# Side-chain substitutions in a minibinder against a dioxygenase ferredoxin

The target was the ferredoxin subunit of a naphthalene 1,2-dioxygenase system from Cellvibrionales, or possibly one domain of it. Its site combined strands bearing arginines with loops presenting histidines, proline and leucines.

Target sequence: MTTTTDTLIPAIDITDNKSVAVSLEGKNILICKSNGDYYAVDNQCTHQRAELTAGRIRNCYLACPLHGVRFDLRSGMPKGELTRVPLKTYPVSVAEDGNLHLVLD

Starting binder, a helical design of 86 residues: SGFLEFFRKISELVREGRVDEGELERVAEEQFVAMAQSIERALEREGRGDEKEVARLRRAIRKSLRYQMQEMVEDEMAALRRRAAQ

In silico complex, binder last:
């Protein structure tokens, strides 16, 4: 049985191509929605450690608000050449209560 | 000011109807200049500061800025059209 953590965020509260930062178990996590799907990544850009909050989302890519490094939200993999270090991703589900749940490990 | 300021400048141009290529290129160049020193220093710290590597990354940065600027304009224009249709 997979253990999940309730974010206390209803899935309907996140607009497409927007994000919400959450602190769970000492982790700063950015929960993102794009193309109808939900994603969760560490809220720290691997290029220069900027928070990714307010980063622009389009077509499942998240752009760091400092230098525009783009990350594929599905894999965490960066696009381009500014960094090769992926973001850590966390599996996301919509629970039966309508809230987003994460697997934090 | 960062990449968020870049988006705000593009959004403003769209709202003002000033999205000709000259205006957009000016904003993109301002953003490139703002990034250049920080990126070159990061390359130097990583031992990746040779001329060929710097040139390659500078081209990649300009390409990324132009691509993202185009996406921002498209999205802002679409948002304006959606509001006008309501």
């Amino acid at each position: 049985m997979t253990t999940t953590t309730d974010t206390l965020i209803p899935a309907i509260d996140i607009t497409d191509n927007k994000s919400v930062a959450v602190s769970l178990e000492g982790k700063n996590i950015l929960i993102c929605k794009s193309n109808g799907d939900y994603y969760a990544v560490d809220n720290q850009c691997t290029h220069q450690r900027a928070e990714l909050t307010a980063g622009r989302i389009r077509n499942c890519y998240l752009a760091c608000p400092l230098h525009g490094v783009r990350f594929d939200l599905r894999s965490g993999m960066p696009k381009g050449e500014l960094t090769r270090v992926p973001l850590k991703t966390y599996p996301v589900s919509v629970a039966e209560d309508g809230n987003l749940h994460l697997v934090l490990d | 000011s960062g990449f968020l300021e870049f988006f705000r400048k593009i959004s403003e141009l769209v709202r003002e109807g000033r999205v000709d290529e000259g205006e957009l290129e000016r904003v993109a160049e301002e953003q490139f200049v703002a990034m250049a020193q920080s990126i070159e220093r990061a390359l130097e710290r990583e031992g990746r500061g040779d001329e060929k590597e710097v040139a390659r990354l500078r081209r990649a940065i300009r390409k990324s800025l132009r691509y993202q600027m185009q996406e921002m304009v498209e999205d802002e224009m679409a948002a304006l059209r959606r509001r006008a249709a309501q």

All structures and outcomes here, however reasonable they look, were computed rather than measured. Each trial was built on and compared with the parent sequence, the best design up to that point.

## 1. Arginine 56 to glutamate and glutamate 71 to arginine

These two charge reversals ranked lower than the parent sequence and were dropped. In helix 3, binder Arg56 had formed a salt bridge with target Glu81, and binder Glu71 another with target Arg58. The variant could not be placed reliably on the target. Both substitutions would bring like charges together, so repulsion at either position may have been responsible.

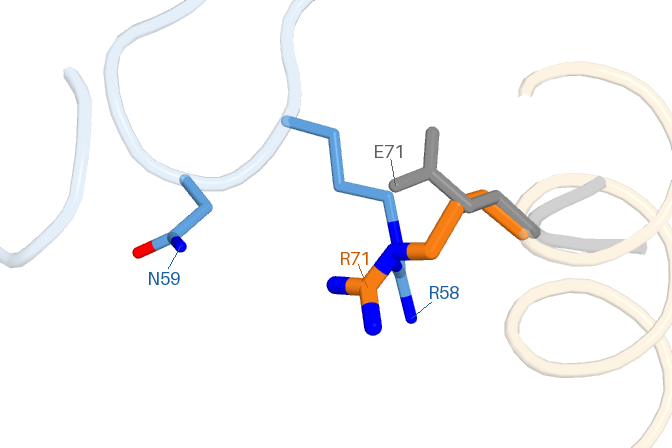
Glutamate 71 to arginine, overlaid on the earlier pose near target Arg58 and Asn59, with the old side chain gray, the new one orange and target residues blue. Here and below, any dashes link polar atoms that lie close in one sampled model; a bond that most other predictions lack is treated as absent in the text.

## 2. Phenylalanine 7 to valine and methionine 72 to isoleucine

With these substitutions the design ranked far higher and became the parent sequence. Position 7 in helix 1 and position 72 in helix 3 lay against target Arg56 both before and after. Nearby, binder Phe3 gained packing against target Ala63, and binder Leu4 against target Pro65. Compact, branched side chains may have let helix 1 settle more closely, though neither substitution was tested alone.

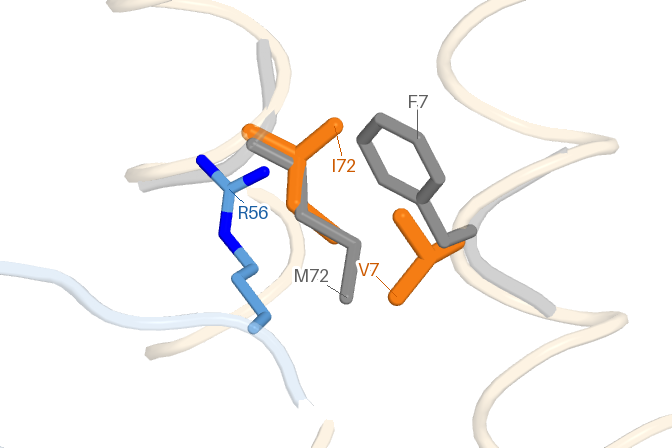
Phenylalanine 7 to valine and methionine 72 to isoleucine, beside target Arg56.

## 3. Glutamate 71 to tryptophan

Tryptophan at this helix 3 position ranked far lower and was discarded. Glutamate had both rested against target Arg58 and paired with its charge, whereas the variant yielded no dependable model of the complex. Although tryptophan can stack on arginine, its bulk and lack of negative charge probably suited this spot poorly.

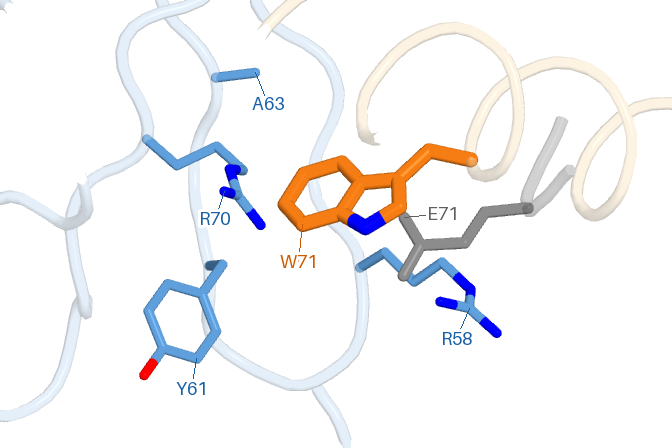
Glutamate 71 to tryptophan, with target Arg58, Tyr61, Ala63 and Arg70.

## 4. Methionine 35 to glycine and alanine 42 to valine

This helix 2 pair ranked far lower, leaving the parent sequence unchanged. Binder Met35 had leaned on target His67, while binder Ala42 only grazed target Gln48. The variant's placement was uncertain. Glycine removes a packing side chain and tends to loosen helices, and valine favors helices less than alanine does, so either could have contributed.

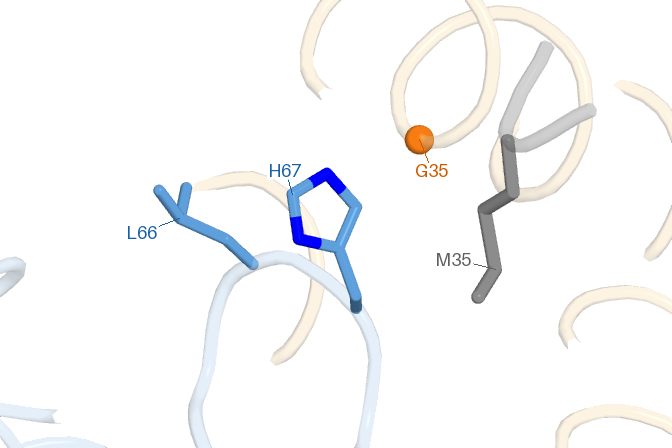
Methionine 35 to glycine, near target Leu66 and His67.

## 5. Isoleucine 61 to leucine

The leucine variant ranked higher and was carried forward. In helix 3, Ile61 had made no consistent contact with the target, while Leu61 just reached target His67 and Leu82. Such light contacts hardly explain the gain. Moving the branch away from the backbone may have improved the local fit or steadied the helix.

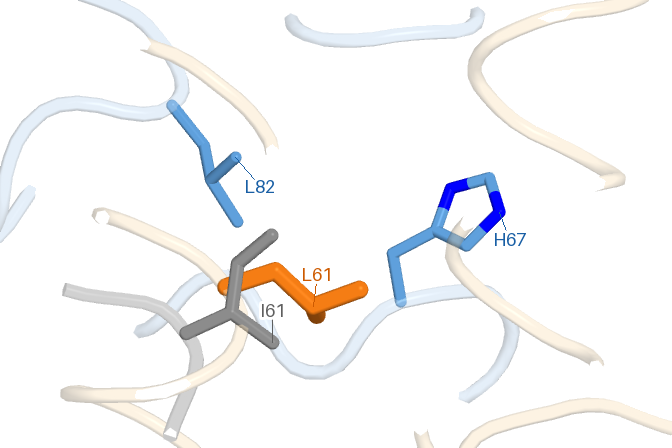
Isoleucine 61 to leucine, with target His67 and Leu82.

## 6. Aspartate 75 to isoleucine

Replacing this helix 3 acid gave a design that ranked far lower, so aspartate stayed. Asp75 had formed salt bridges with target Arg56 and Arg58, but isoleucine kept only the packing against Arg58. Binder Glu74 also lost its bridge to target Arg58, and binder Ile72 its contact with target Arg56. A new hydrogen bond from the backbone of binder Met35 to target His67 apparently could not offset the disrupted charge network.

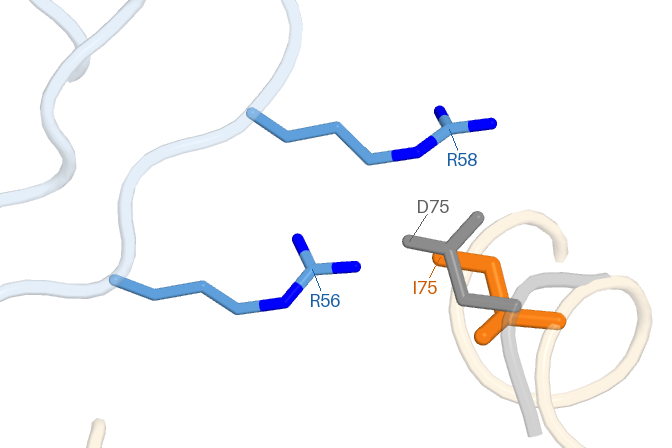
Aspartate 75 to isoleucine, beside target Arg56 and Arg58.

## 7. Isoleucine 39 to leucine and glutamine 68 to asparagine

Together these substitutions ranked far lower and were not kept. In helix 2, Ile39 had touched target His47 and His67, whereas leucine retained only His67. In helix 3, Gln68 had hydrogen-bonded to the backbone of target Gly68 and lain along target Arg70, but the shorter asparagine scarcely reached either. Binder Ser38 also lost its hydrogen bond to target His67. These losses seemingly outweighed new packing by binder Phe3, Leu4 and Leu61.

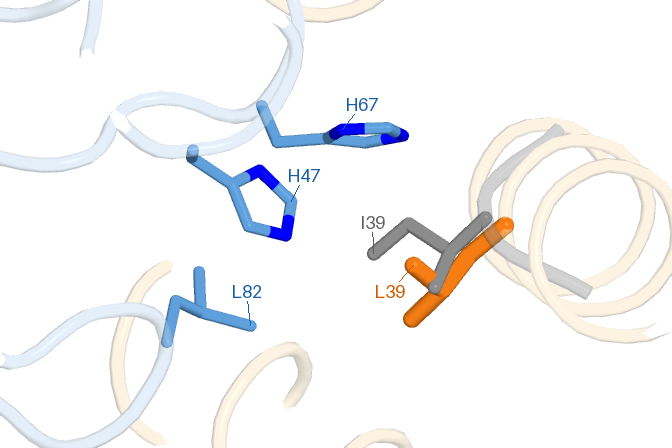
Isoleucine 39 to leucine, with target His47, His67 and Leu82.

## 8. Phenylalanine 3 to tyrosine and alanine 42 to serine

Adding a hydroxyl at each position ranked lower, and the parent sequence stood. Like phenylalanine, binder Tyr3 nestled against target Ala63, Pro65, His67 and Gly68, with backbone hydrogen bonds to Pro65 and Leu66. Binder Ser42 gained a hydrogen bond to target Gln48, and binder Glu71 a salt bridge to target Arg70. The contacts did not explain the decline, though burying a hydroxyl may have carried a cost.

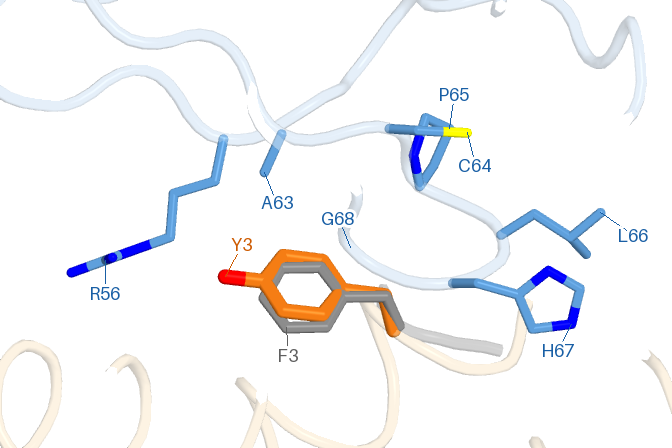
Phenylalanine 3 to tyrosine, among target Ala63, Pro65, Leu66, His67 and Gly68.

## 9. Isoleucine 72 to tyrosine

The design with tyrosine here ranked far lower and was set aside. Both side chains met target Arg56, and the variant even added salt bridges from binder Glu71 to target Arg70 and from binder Glu76 to target Arg56. Contacts alone therefore gave no explanation. Perhaps the large ring crowded a space better suited to isoleucine.

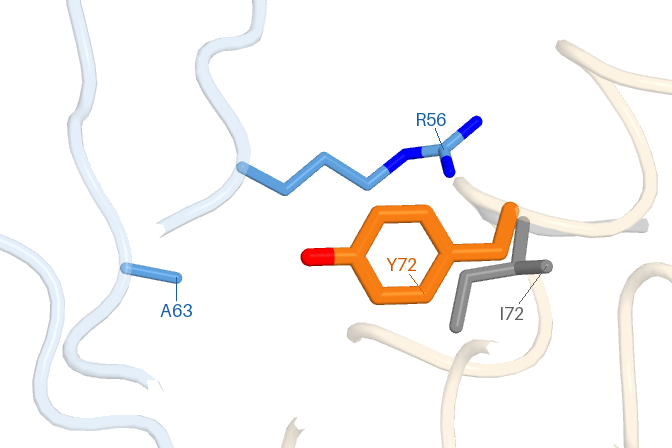
Isoleucine 72 to tyrosine, near target Arg56 and Ala63.

## 10. Phenylalanine 3 to leucine and alanine 60 to lysine

This combination ranked far lower and was dropped. Binder Phe3 had covered the target loop around Pro65, while Ala60 in helix 3 sat against target Glu81 and Leu82. No trustworthy arrangement emerged for the variant. Leucine lacks the ring's broad face, and lysine may have been too long despite the nearby acid, but their effects could not be separated.

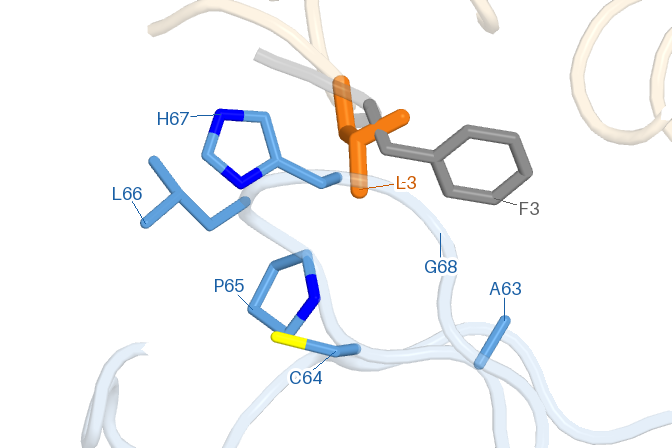
Phenylalanine 3 to leucine, overlaid on the earlier pose beside target Ala63 through Gly68.

## 11. Glutamine 68 to glutamate and isoleucine 72 to tyrosine

The parent sequence was retained, as this pair ranked far lower. Binder Gln68 had bonded to the backbone of target Gly68, and binder Ile72 had met target Arg56. The variant's contacts could not be assigned with confidence. Glutamate lacks glutamine's hydrogen-bond donor, but Tyr72 alone had already caused a large drop, so the effect of Glu68 remained unknown.

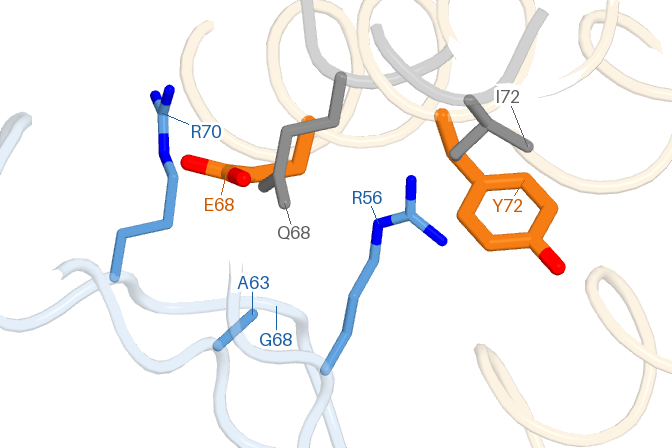
Glutamine 68 to glutamate and isoleucine 72 to tyrosine, overlaid on the earlier pose with target Arg56, Ala63, Gly68 and Arg70.

## 12. Serine 38 to glutamate and serine 64 to glutamine

With both serines replaced, the design ranked lower and went no further. Glu38 in helix 2 preserved the hydrogen bond to target His67. In helix 3, Ser64 had only brushed target Gly68 and Arg70, while glutamine bonded to the backbone of target His67 and Gly68. However, binder Ile72 lost contact with target Arg56, suggesting that the longer side chains shifted the fit elsewhere.

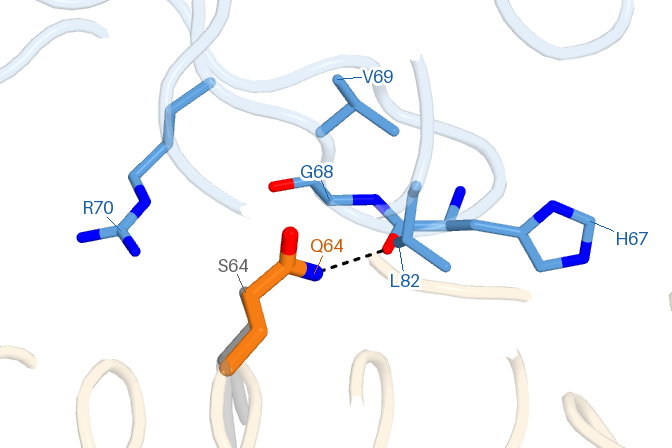
Serine 64 to glutamine, with target His67, Gly68 and Arg70.

## 13. Leucine 57 to glutamine and tyrosine 67 to glutamate

These helix 3 substitutions ranked far higher, and both entered the parent sequence. Gln57 kept leucine's packing against target Leu82 and added a hydrogen bond to target His47. Where Tyr67 had rested on target Arg70, glutamate formed a salt bridge. Packing also appeared between binder Val7 and target Arg56, and between binder Ala42 and target Gln48. Each substitution supplied a complementary polar partner, a plausible source of the joint gain.

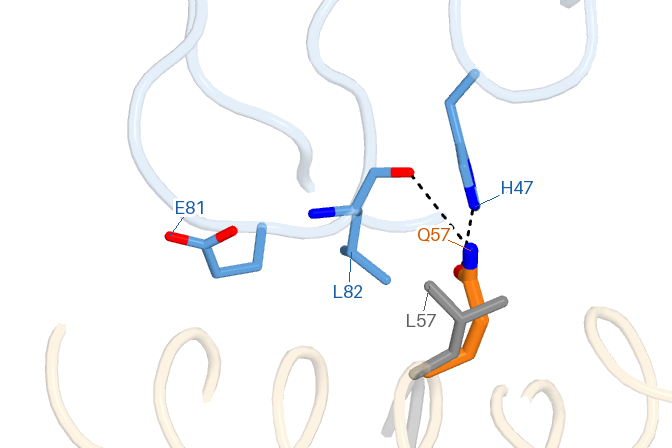
Leucine 57 to glutamine, with target His47, Glu81 and Leu82.

## 14. Leucine 4 to isoleucine

Isoleucine ranked about level with the parent sequence, which kept its leucine. Either residue at this helix 1 position lay against target Pro65 and shared a backbone hydrogen bond with it. That bond requires no particular side chain, which may explain the tolerance.

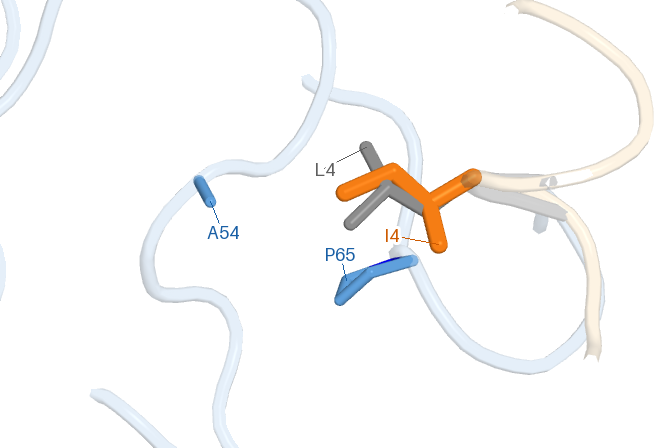
Leucine 4 to isoleucine, near target Ala54 and Pro65.

## 15. Glycine 2 to phenylalanine and glutamine 68 to tyrosine

The variant bearing these two rings ranked lower and was not adopted. Binder Gly2 had skimmed target Pro65 and Leu66, and phenylalanine now packed against Leu66. Binder Tyr68 kept glutamine's contacts with target Gly68 and Arg70 and added Ala63, while binder Ser1 engaged target Pro65. Yet binder Glu74 lost its salt bridge to target Arg58, which may have mattered more than the additions.

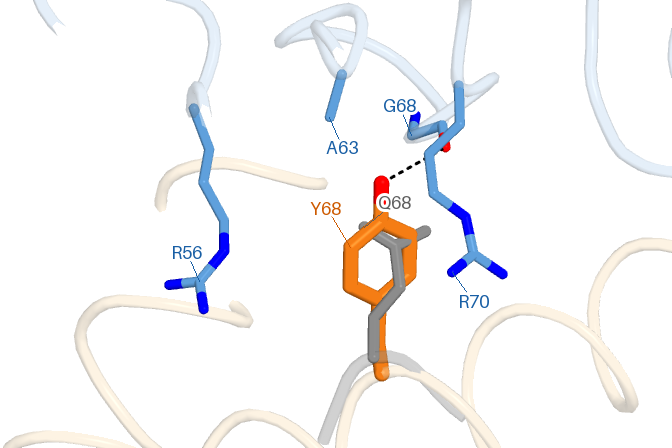
Glutamine 68 to tyrosine, with target Arg56, Ala63, Gly68 and Arg70.

## 16. Isoleucine 39 to leucine and alanine 42 to aspartate

This pair in helix 2 ranked lower, so neither was kept. Leu39 again reached target His67 but not His47, and Asp42 traded alanine's packing against target Gln48 for a faint touch on His67. Binder Leu4 and Leu61 gained contacts, but binder Phe3 lost packing against target Pro65 and His67, and binder Met35 against His67. The fit over the loops probably suffered, though neither substitution was isolated.

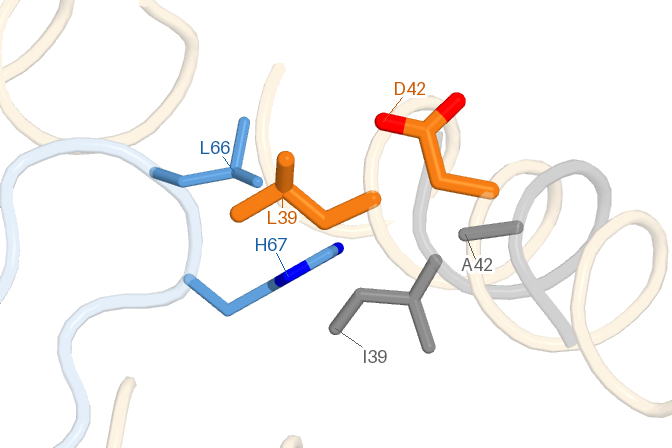
Isoleucine 39 to leucine and alanine 42 to aspartate near target Leu66 and His67, with the old binder overlaid on the new pose.

## The best design and what the predictions favor

The best design came from trial 13 and ranked far higher than the start. It carried Val7, Gln57, Leu61, Glu67 and Ile72, and its interface was predicted with confidence.

Final sequence: SGFLEFVRKISELVREGRVDEGELERVAEEQFVAMAQSIERALEREGRGDEKEVARQRRALRKSLREQMQEIVEDEMAALRRRAAQ

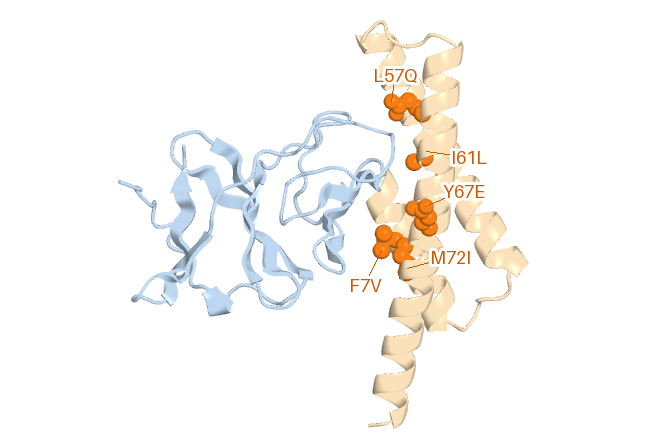
The whole final complex, with the target pale blue, the binder pale orange and side chains that differ from the start as orange spheres.

The predictions favored acids along helix 3, with binder Glu67, Glu71, Glu74 and Asp75 facing the target's cluster of Arg56, Arg58 and Arg70. Beside them, they preferred compact hydrophobic residues at binder positions 7 and 72.

Over the target's loops, the favored binder offered a plain aromatic ring at 3, leucine or isoleucine at 4, and hydrophobic packing from Met35 and Ile39, with leucine at 61. It kept small residues at 38, 42, 60 and 64, and used glutamines at 57 and 68 to hydrogen-bond to target His47 and the backbone of target Gly68.

The clearest things to avoid were replacing the acids at binder 71 or 75 with hydrophobic residues and placing tyrosine at 72. Most other preferences rested on paired substitutions and were less certain. Extra contacts alone did not reliably earn a higher rank.